The target is the TipAS antibiotic-recognition domain-containing protein.

Target sequence: MAAGTPVADPAVQAEMDTHYQSVRRFRTPNAAAYKGLGRTYVEDPQFRSNYDKIADGLAAYQRDAMDAYADTRLS

Starting nanobody, numbered sequentially along the chain: QVQLQESGGGLVQPGGSLRLSCAASGTFFIFLDLGWYRQAPGKERELVASINVLFRTKYAESVEGRFTISRDNVKNTLYLQMNSLKPEDTAMYYCRDEIRDSWGQGTQVTVSS

Folding the sequences together gives this model.
């Protein structure tokens, strides 16, 4: 977890754009839909465990980074 | 940027198994949409299997039930488990970053008695 790195950091948001472009291969979410997908990372045990085994709290960080992306790039 | 390096190819008898690995160098592995492709001599490169950032998988009809794609997001490694290998599986196998259209150098799989 990049506990000292805010989700709005430009490097973090550039990484999130890569994630968004991967999702776009199947659909094009608007801001609300992308935020909804972000909730899945915390609420779905499979998504959560895949992220949190990399670093504690990474799933919640991912959700927050997706929220920030949606607010700045999709709204 | 991502660099991809395949390994695990070789010569195997029909009915045998191999596990291919694709090591990714970079900071964005977990966000990658990745695939395995193959090319036999004189043929076009074809999708074998892919796995996306949401953990959804696809397989070519010819390999479904025999091959399994997986990813290890801790080790930054993509795998292709190949079981029940047939001579028609003989090809150079490539790992691909689907978003940036980047390819590894390939690993040769040869299925022959």

All structures and binding outcomes here are computer predictions, not measurements.

Trial 1 combines D33H in the binder's CDR1 with E98D in CDR3, and ranks worse than the starting design. One mutation replaces an acid with a bulkier ring, and the other shortens an acid. Neither design is placed reliably on the target, so contacts cannot explain the loss.

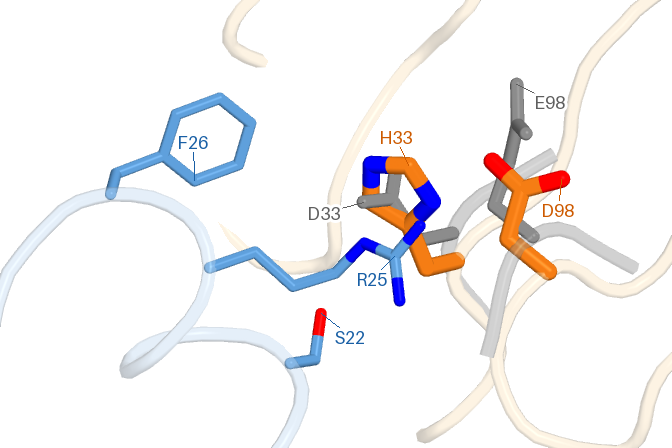
D33H and E98D near target Ser22, Arg25 and Phe26, with old side chains in gray, new ones in orange and target residues in blue. Each close-up shows one of several predicted models, with close polar atoms joined by dashes; the discussion ignores those that don't recur across predictions.

Trial 2, F28Y in CDR1, leaves the ranking about the same. With or without the added hydroxyl, the binding mode is uncertain. The starting design remains the parent.

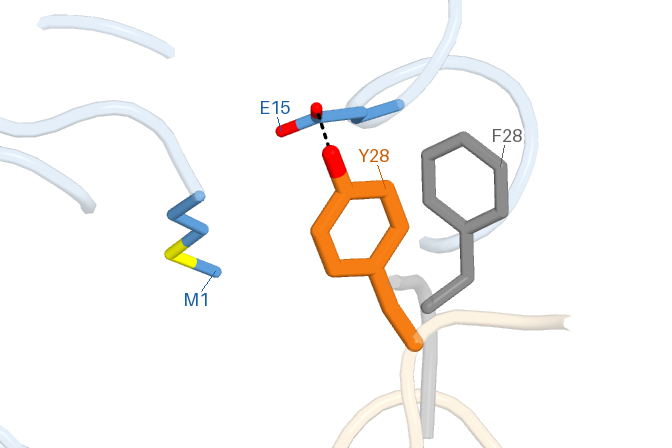
F28Y with target Met1 and Glu15.

Trial 3 makes N52D in CDR2, a predicted gain. The binder now has a defined position, with its Asp52 against target Phe26. The mutation adds a negative charge with little change in shape, which may suit the neighboring target Arg25 and Arg27, although no salt bridge from Asp52 appears in this model. N52D is carried forward.

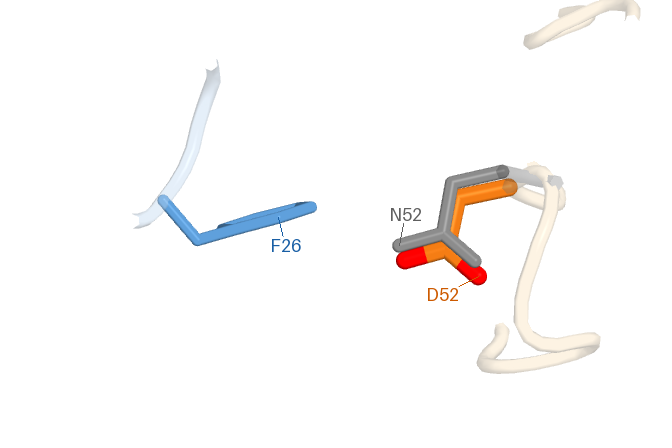
N52D beside target Phe26.

Trial 4 brings together F28L and I30F in CDR1 and I99V in CDR3, and ranks far worse. In the parent, Phe28 grazes target Glu15 and Leu58, Ile30 rests on target Asn50, Tyr51 and Ile54, and Ile99 meets target Ser22 and Arg25. The mutant has no dependable placement, and the loss cannot be assigned to any one mutation.

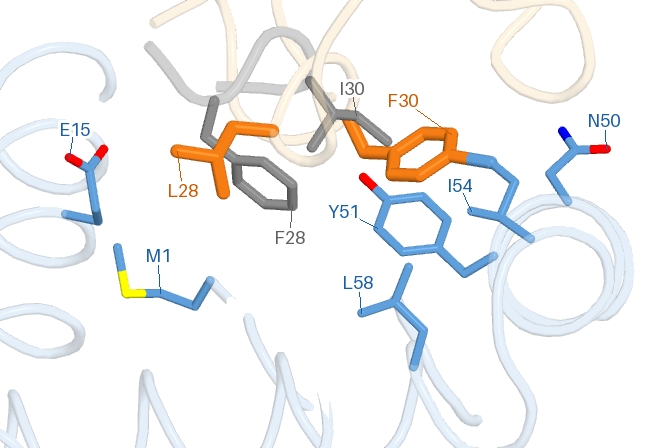
I30F and F28L with target Met1, Glu15, Asn50, Tyr51, Ile54 and Leu58.

Trial 5, with F31L in CDR1, R56M in CDR2 and I99V in CDR3, is favored by the calculation. Binder Phe31 spans target Glu15, Met16, His19, Tyr51 and Gln62, whereas the smaller Leu31 keeps only Glu15 and Met16. Binder Met56 gives up the arginine's contact with target Phe26, and Val99 lies on target Thr18, Gln21 and Ser22, away from Arg25.

Elsewhere, binder Thr27 gains a hydrogen bond to target Glu15, Asp33 settles against target Ser22, and Val53 makes a backbone hydrogen bond to target Tyr41, while Asp52 eases off target Phe26. Smaller side chains may let the loops seat differently, but their separate effects are unknown. All three mutations join the parent.

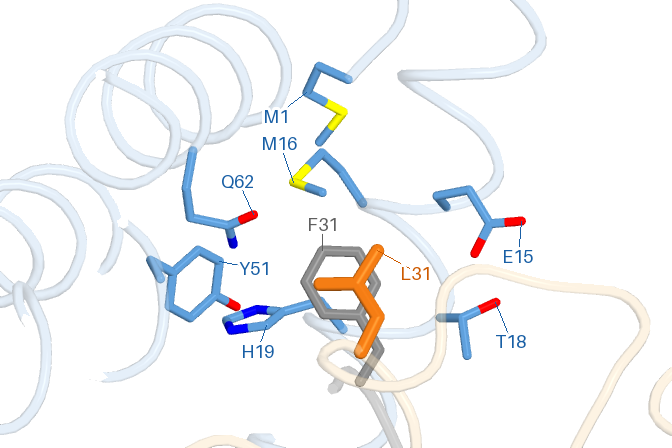
F31L among target Met1, Glu15, Met16, Thr18, His19, Tyr51 and Gln62.

Trial 6 pairs two reversions, D52N and V99I, with F55H in CDR2, and gives a large predicted loss. The parent's Asp52 only brushes target Ser22 and Phe26, its Phe55 lies against target Phe47, Asn50 and Tyr51, and its Val99 sits on target Thr18, Gln21 and Ser22. The mutant's placement is unresolved. A polar histidine may suit the aromatic patch poorly, and D52N undoes an earlier gain, but neither effect is isolated here.

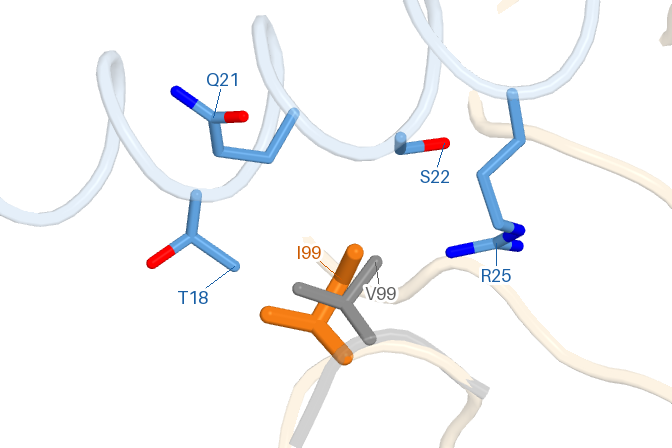
V99I with target Thr18, Gln21, Ser22 and Arg25.

Trial 7, I30F with D33A, is strongly disfavored. The parent's Ile30 contacts target Asn50, Tyr51 and Ile54, while its Asp33 hydrogen-bonds to target Ser22 and forms a salt bridge with target Arg25. No reliable complex emerges for the mutant, and this pair alone cannot separate the added ring from the missing acid.

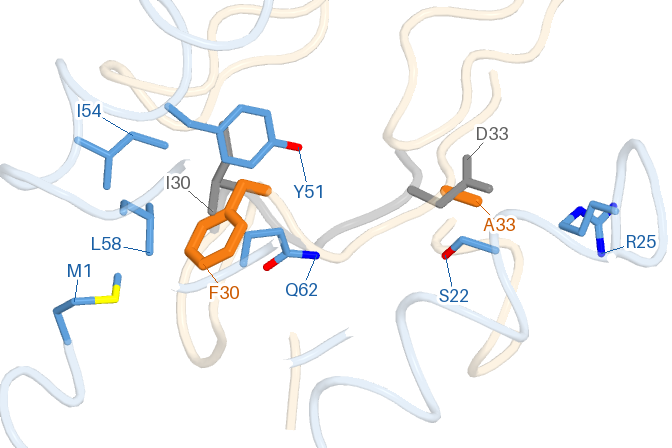
I30F and D33A with target Met1, Ser22, Arg25, Tyr51, Ile54, Leu58 and Gln62.

Trial 8 reverses a CDR2 charge with K58E and is predicted to bind worse. Binder Lys58 leans on target Phe26, and with glutamate the binding mode becomes uncertain. In this parent, lysine's longer, positively charged side chain may be the better partner for the ring.

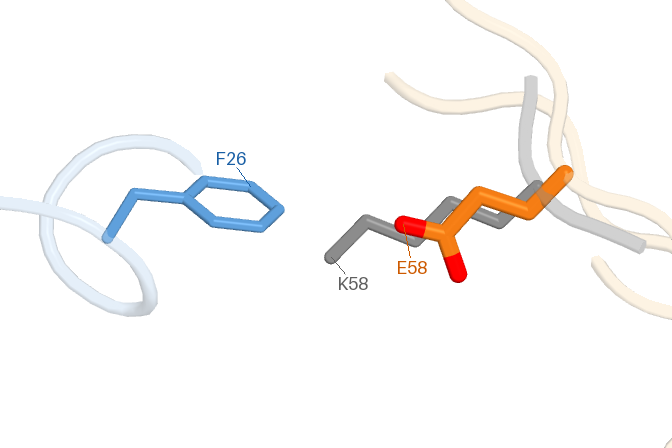
K58E beside target Phe26.

Trial 9 makes I30F alone, and it ranks far worse. The fit of binder Ile30 against target Asn50, Tyr51 and Ile54 gives way to an unresolved complex. The larger, rigid ring probably lacks room as this parent sits on the target. This mutation could be enough to account for trial 7, and may contribute to trial 4.

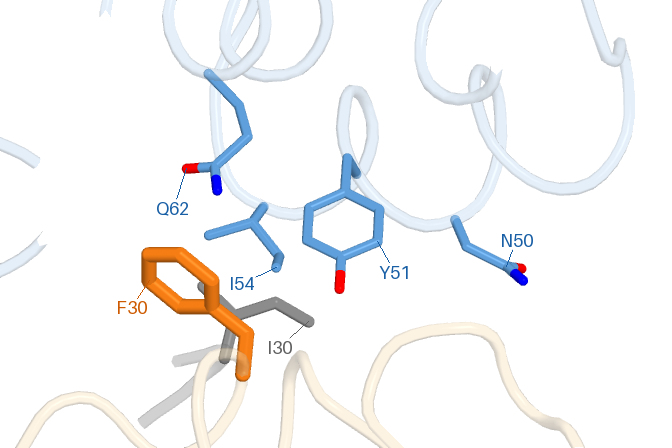
I30F with target Asn50, Tyr51, Ile54 and Gln62.

Trial 10, D33L, produces a large predicted loss. Leucine's side chain can reproduce neither the aspartate's hydrogen bond to target Ser22 nor its salt bridge with target Arg25, and it brings more bulk to a polar spot. Without a trustworthy structure for the mutant, either crowding or lost polar contacts could be responsible.

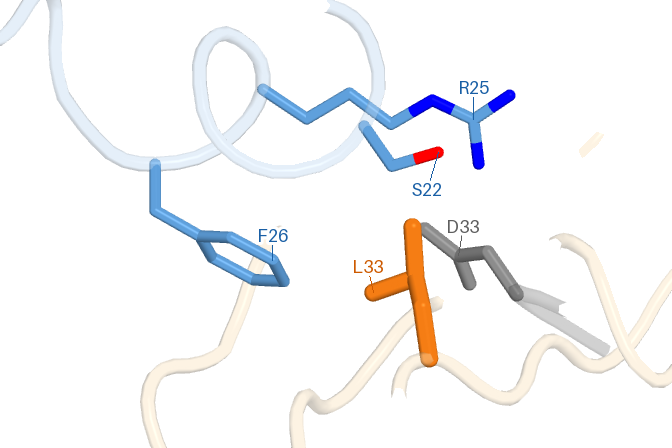
D33L near target Ser22, Arg25 and Phe26.

Trial 11 puts lysine at the same position, D33K, and is predicted to bind far worse. Again the binder finds no clear placement. A long, positive side chain replaces the acid beside target Ser22 and Arg25, so repulsion is plausible. Histidine, leucine and lysine are also all larger than aspartate, which suggests limited space.

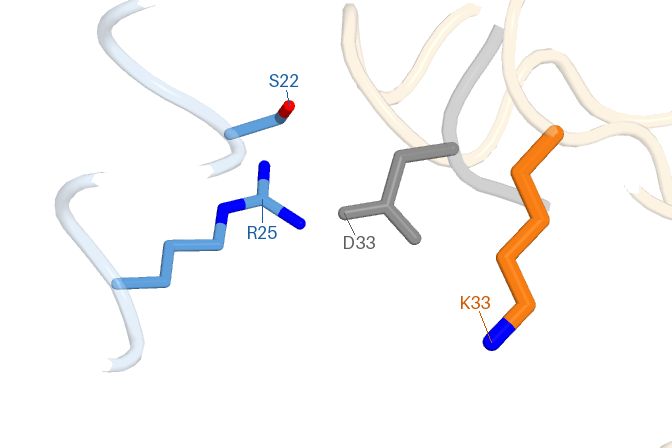
D33K near target Ser22 and Arg25.

Trial 12 combines I30F with V53P in CDR2, and the calculation strongly disfavors it. The parent's Ile30 touches target Asn50, Tyr51 and Ile54, and its Val53 rests on target His19 and Ser22 with a backbone hydrogen bond to target Tyr41. The mutant's contacts cannot be read reliably. Since I30F alone causes a large loss, the result says little about proline.

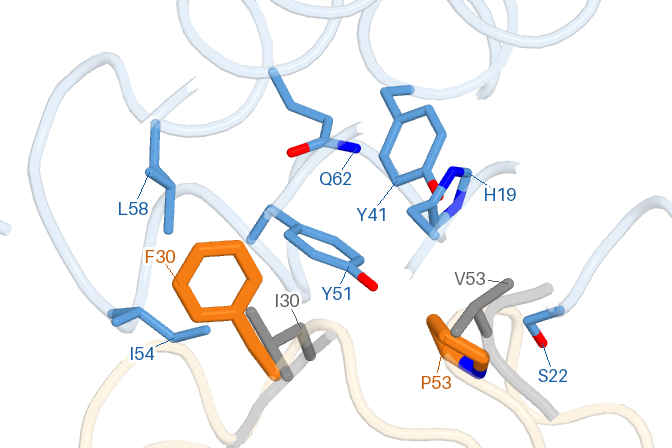
I30F and V53P with target His19, Ser22, Tyr41, Tyr51, Ile54, Leu58 and Gln62.

Trial 13 combines D33A with V53P and ranks better. Binder Ala33 loses the salt bridge with target Arg25 but stays against target Ser22, now with a backbone hydrogen bond. Binder Pro53 keeps the contacts with target His19 and Ser22 and drops the bond to Tyr41. Around them, binder Leu31 gains contact with target His19 and a backbone hydrogen bond to Ser22, and binder Asp52 returns to target Phe26. Binder Thr27, Ile30 and Phe55 lose touch with target Glu15, Ile54 and Asn50, respectively.

A small alanine and a rigid proline may let the CDR1 backbone settle closer to the target helix, though neither is tested alone. The salt bridge is evidently dispensable here, and the losses in trials 7 and 12 probably reflect I30F. Both mutations are kept.

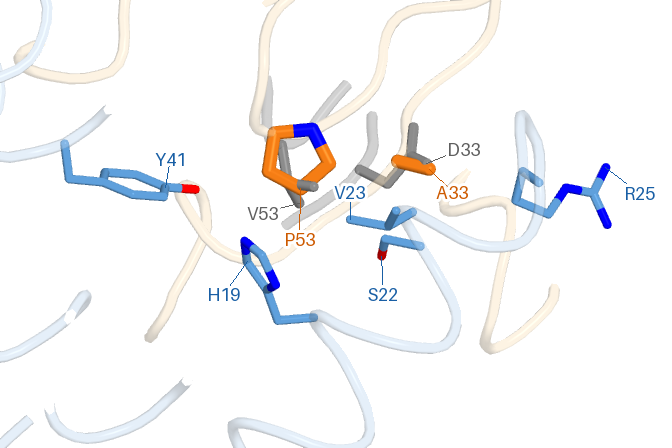
V53P and D33A with target His19, Ser22, Val23, Arg25 and Tyr41.

Trial 14, D101E in CDR3, makes no appreciable difference to the prediction. Neither acid holds a lasting contact with the target, and the charge is unchanged. The parent keeps Asp101.

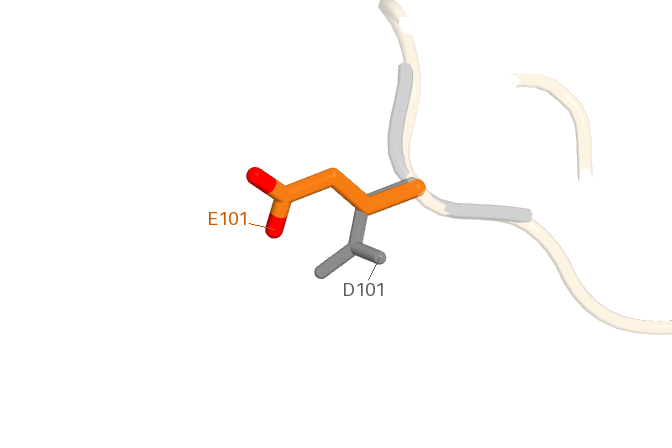
D101E, with no target residue near enough to draw.

Trial 15 applies I30F and K58E together and ranks about level with the parent. Where binder Ile30 touches only target Tyr51, Phe30 also reaches target Met1, Ile54 and Leu58. Binder Glu58 stays on target Phe26 and trades lysine's hydrogen bond to the backbone of target Arg25 for a salt bridge with that residue. Binder Asn73 picks up target Ile54, and binder Arg96 no longer sits close to the like charge of target Arg25.

Each mutation is disfavored alone in the earlier parent, so the loops bearing Ala33 and Pro53 may accommodate them better. The added contacts still bring no predicted gain, and neither mutation is retained.

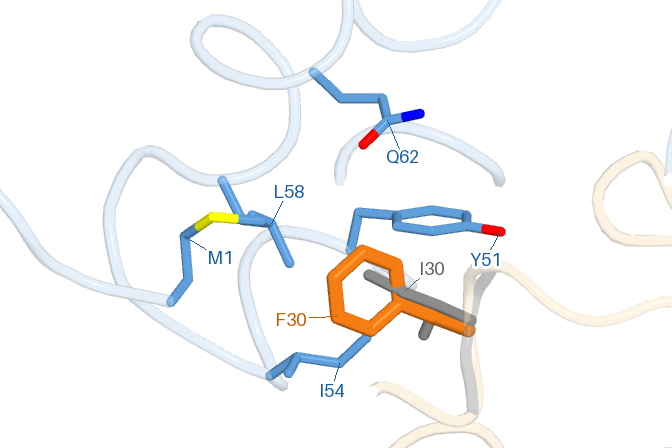
I30F with target Met1, Tyr51, Ile54, Leu58 and Gln62.

Trial 16, F55L in CDR2, is predicted to bind better. Binder Leu55 lies against target Phe47 as the phenylalanine does, and binder Phe28 loses a contact with target Met1. These contacts do not explain the gain, though leucine may offer an easier fit while remaining hydrophobic. F55L is kept.

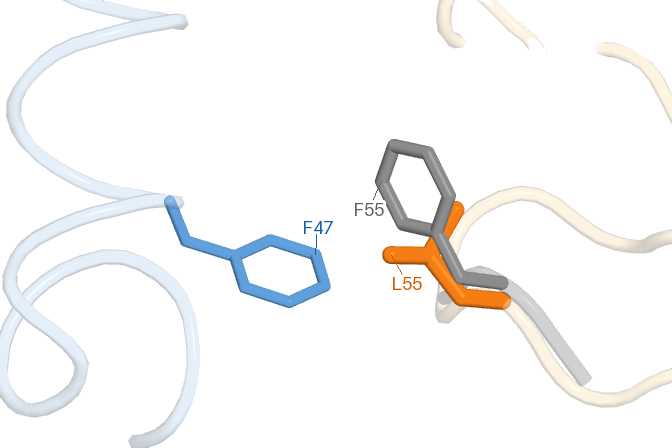
F55L beside target Phe47.

The best design comes from trial 16 and carries F31L, D33A, N52D, V53P, F55L, R56M and I99V. It ranks far better than the start, and its interface is predicted with confidence.

Final sequence: QVQLQESGGGLVQPGGSLRLSCAASGTFFILLALGWYRQAPGKERELVASIDPLLMTKYAESVEGRFTISRDNVKNTLYLQMNSLKPEDTAMYYCRDEVRDSWGQGTQVTVSS

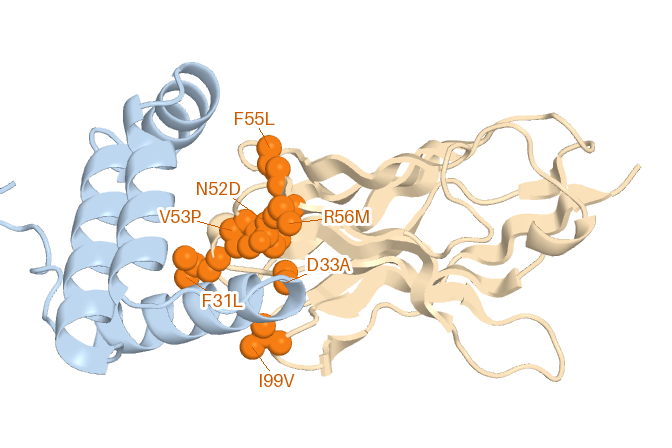
The final complex, with the target in pale blue, the binder in pale orange and side chains that differ from the start as orange spheres.

The predictions favor a binder that fits closely along the target helix from Glu15 to Phe26, using compact side chains. Binder Leu31 and Ala33 make backbone hydrogen bonds to target Ser22, and binder Pro53 and Val99 press against the same residue. These four arrive in combined trials, so their support is shared. Along that helix, binder Phe28 meets target Glu15, binder Arg100 hydrogen-bonds to target Thr18, and binder Glu98 forms a salt bridge with target Arg25.

At the end of the helix, the calculation prefers an acid at binder position 52, where aspartate touches target Phe26 and, in the final model, pairs with target Arg27. Binder Met56 and Lys58 also contact that ring. The remaining patch appears suited to aliphatic side chains: binder Leu54 on target Leu37, Thr40, Tyr41 and Phe47, binder Leu55 on target Phe47, and binder Ile30 on target Tyr51. N52D and F55L are the only predicted gains traced to single mutations.

The predictions argue against bulky or positive side chains at binder position 33 and, less certainly, histidine at 55. Phenylalanine at 30 and glutamate at 58 are costly in one parent and merely neutral together in another, so isoleucine and lysine remain the safer predicted choices.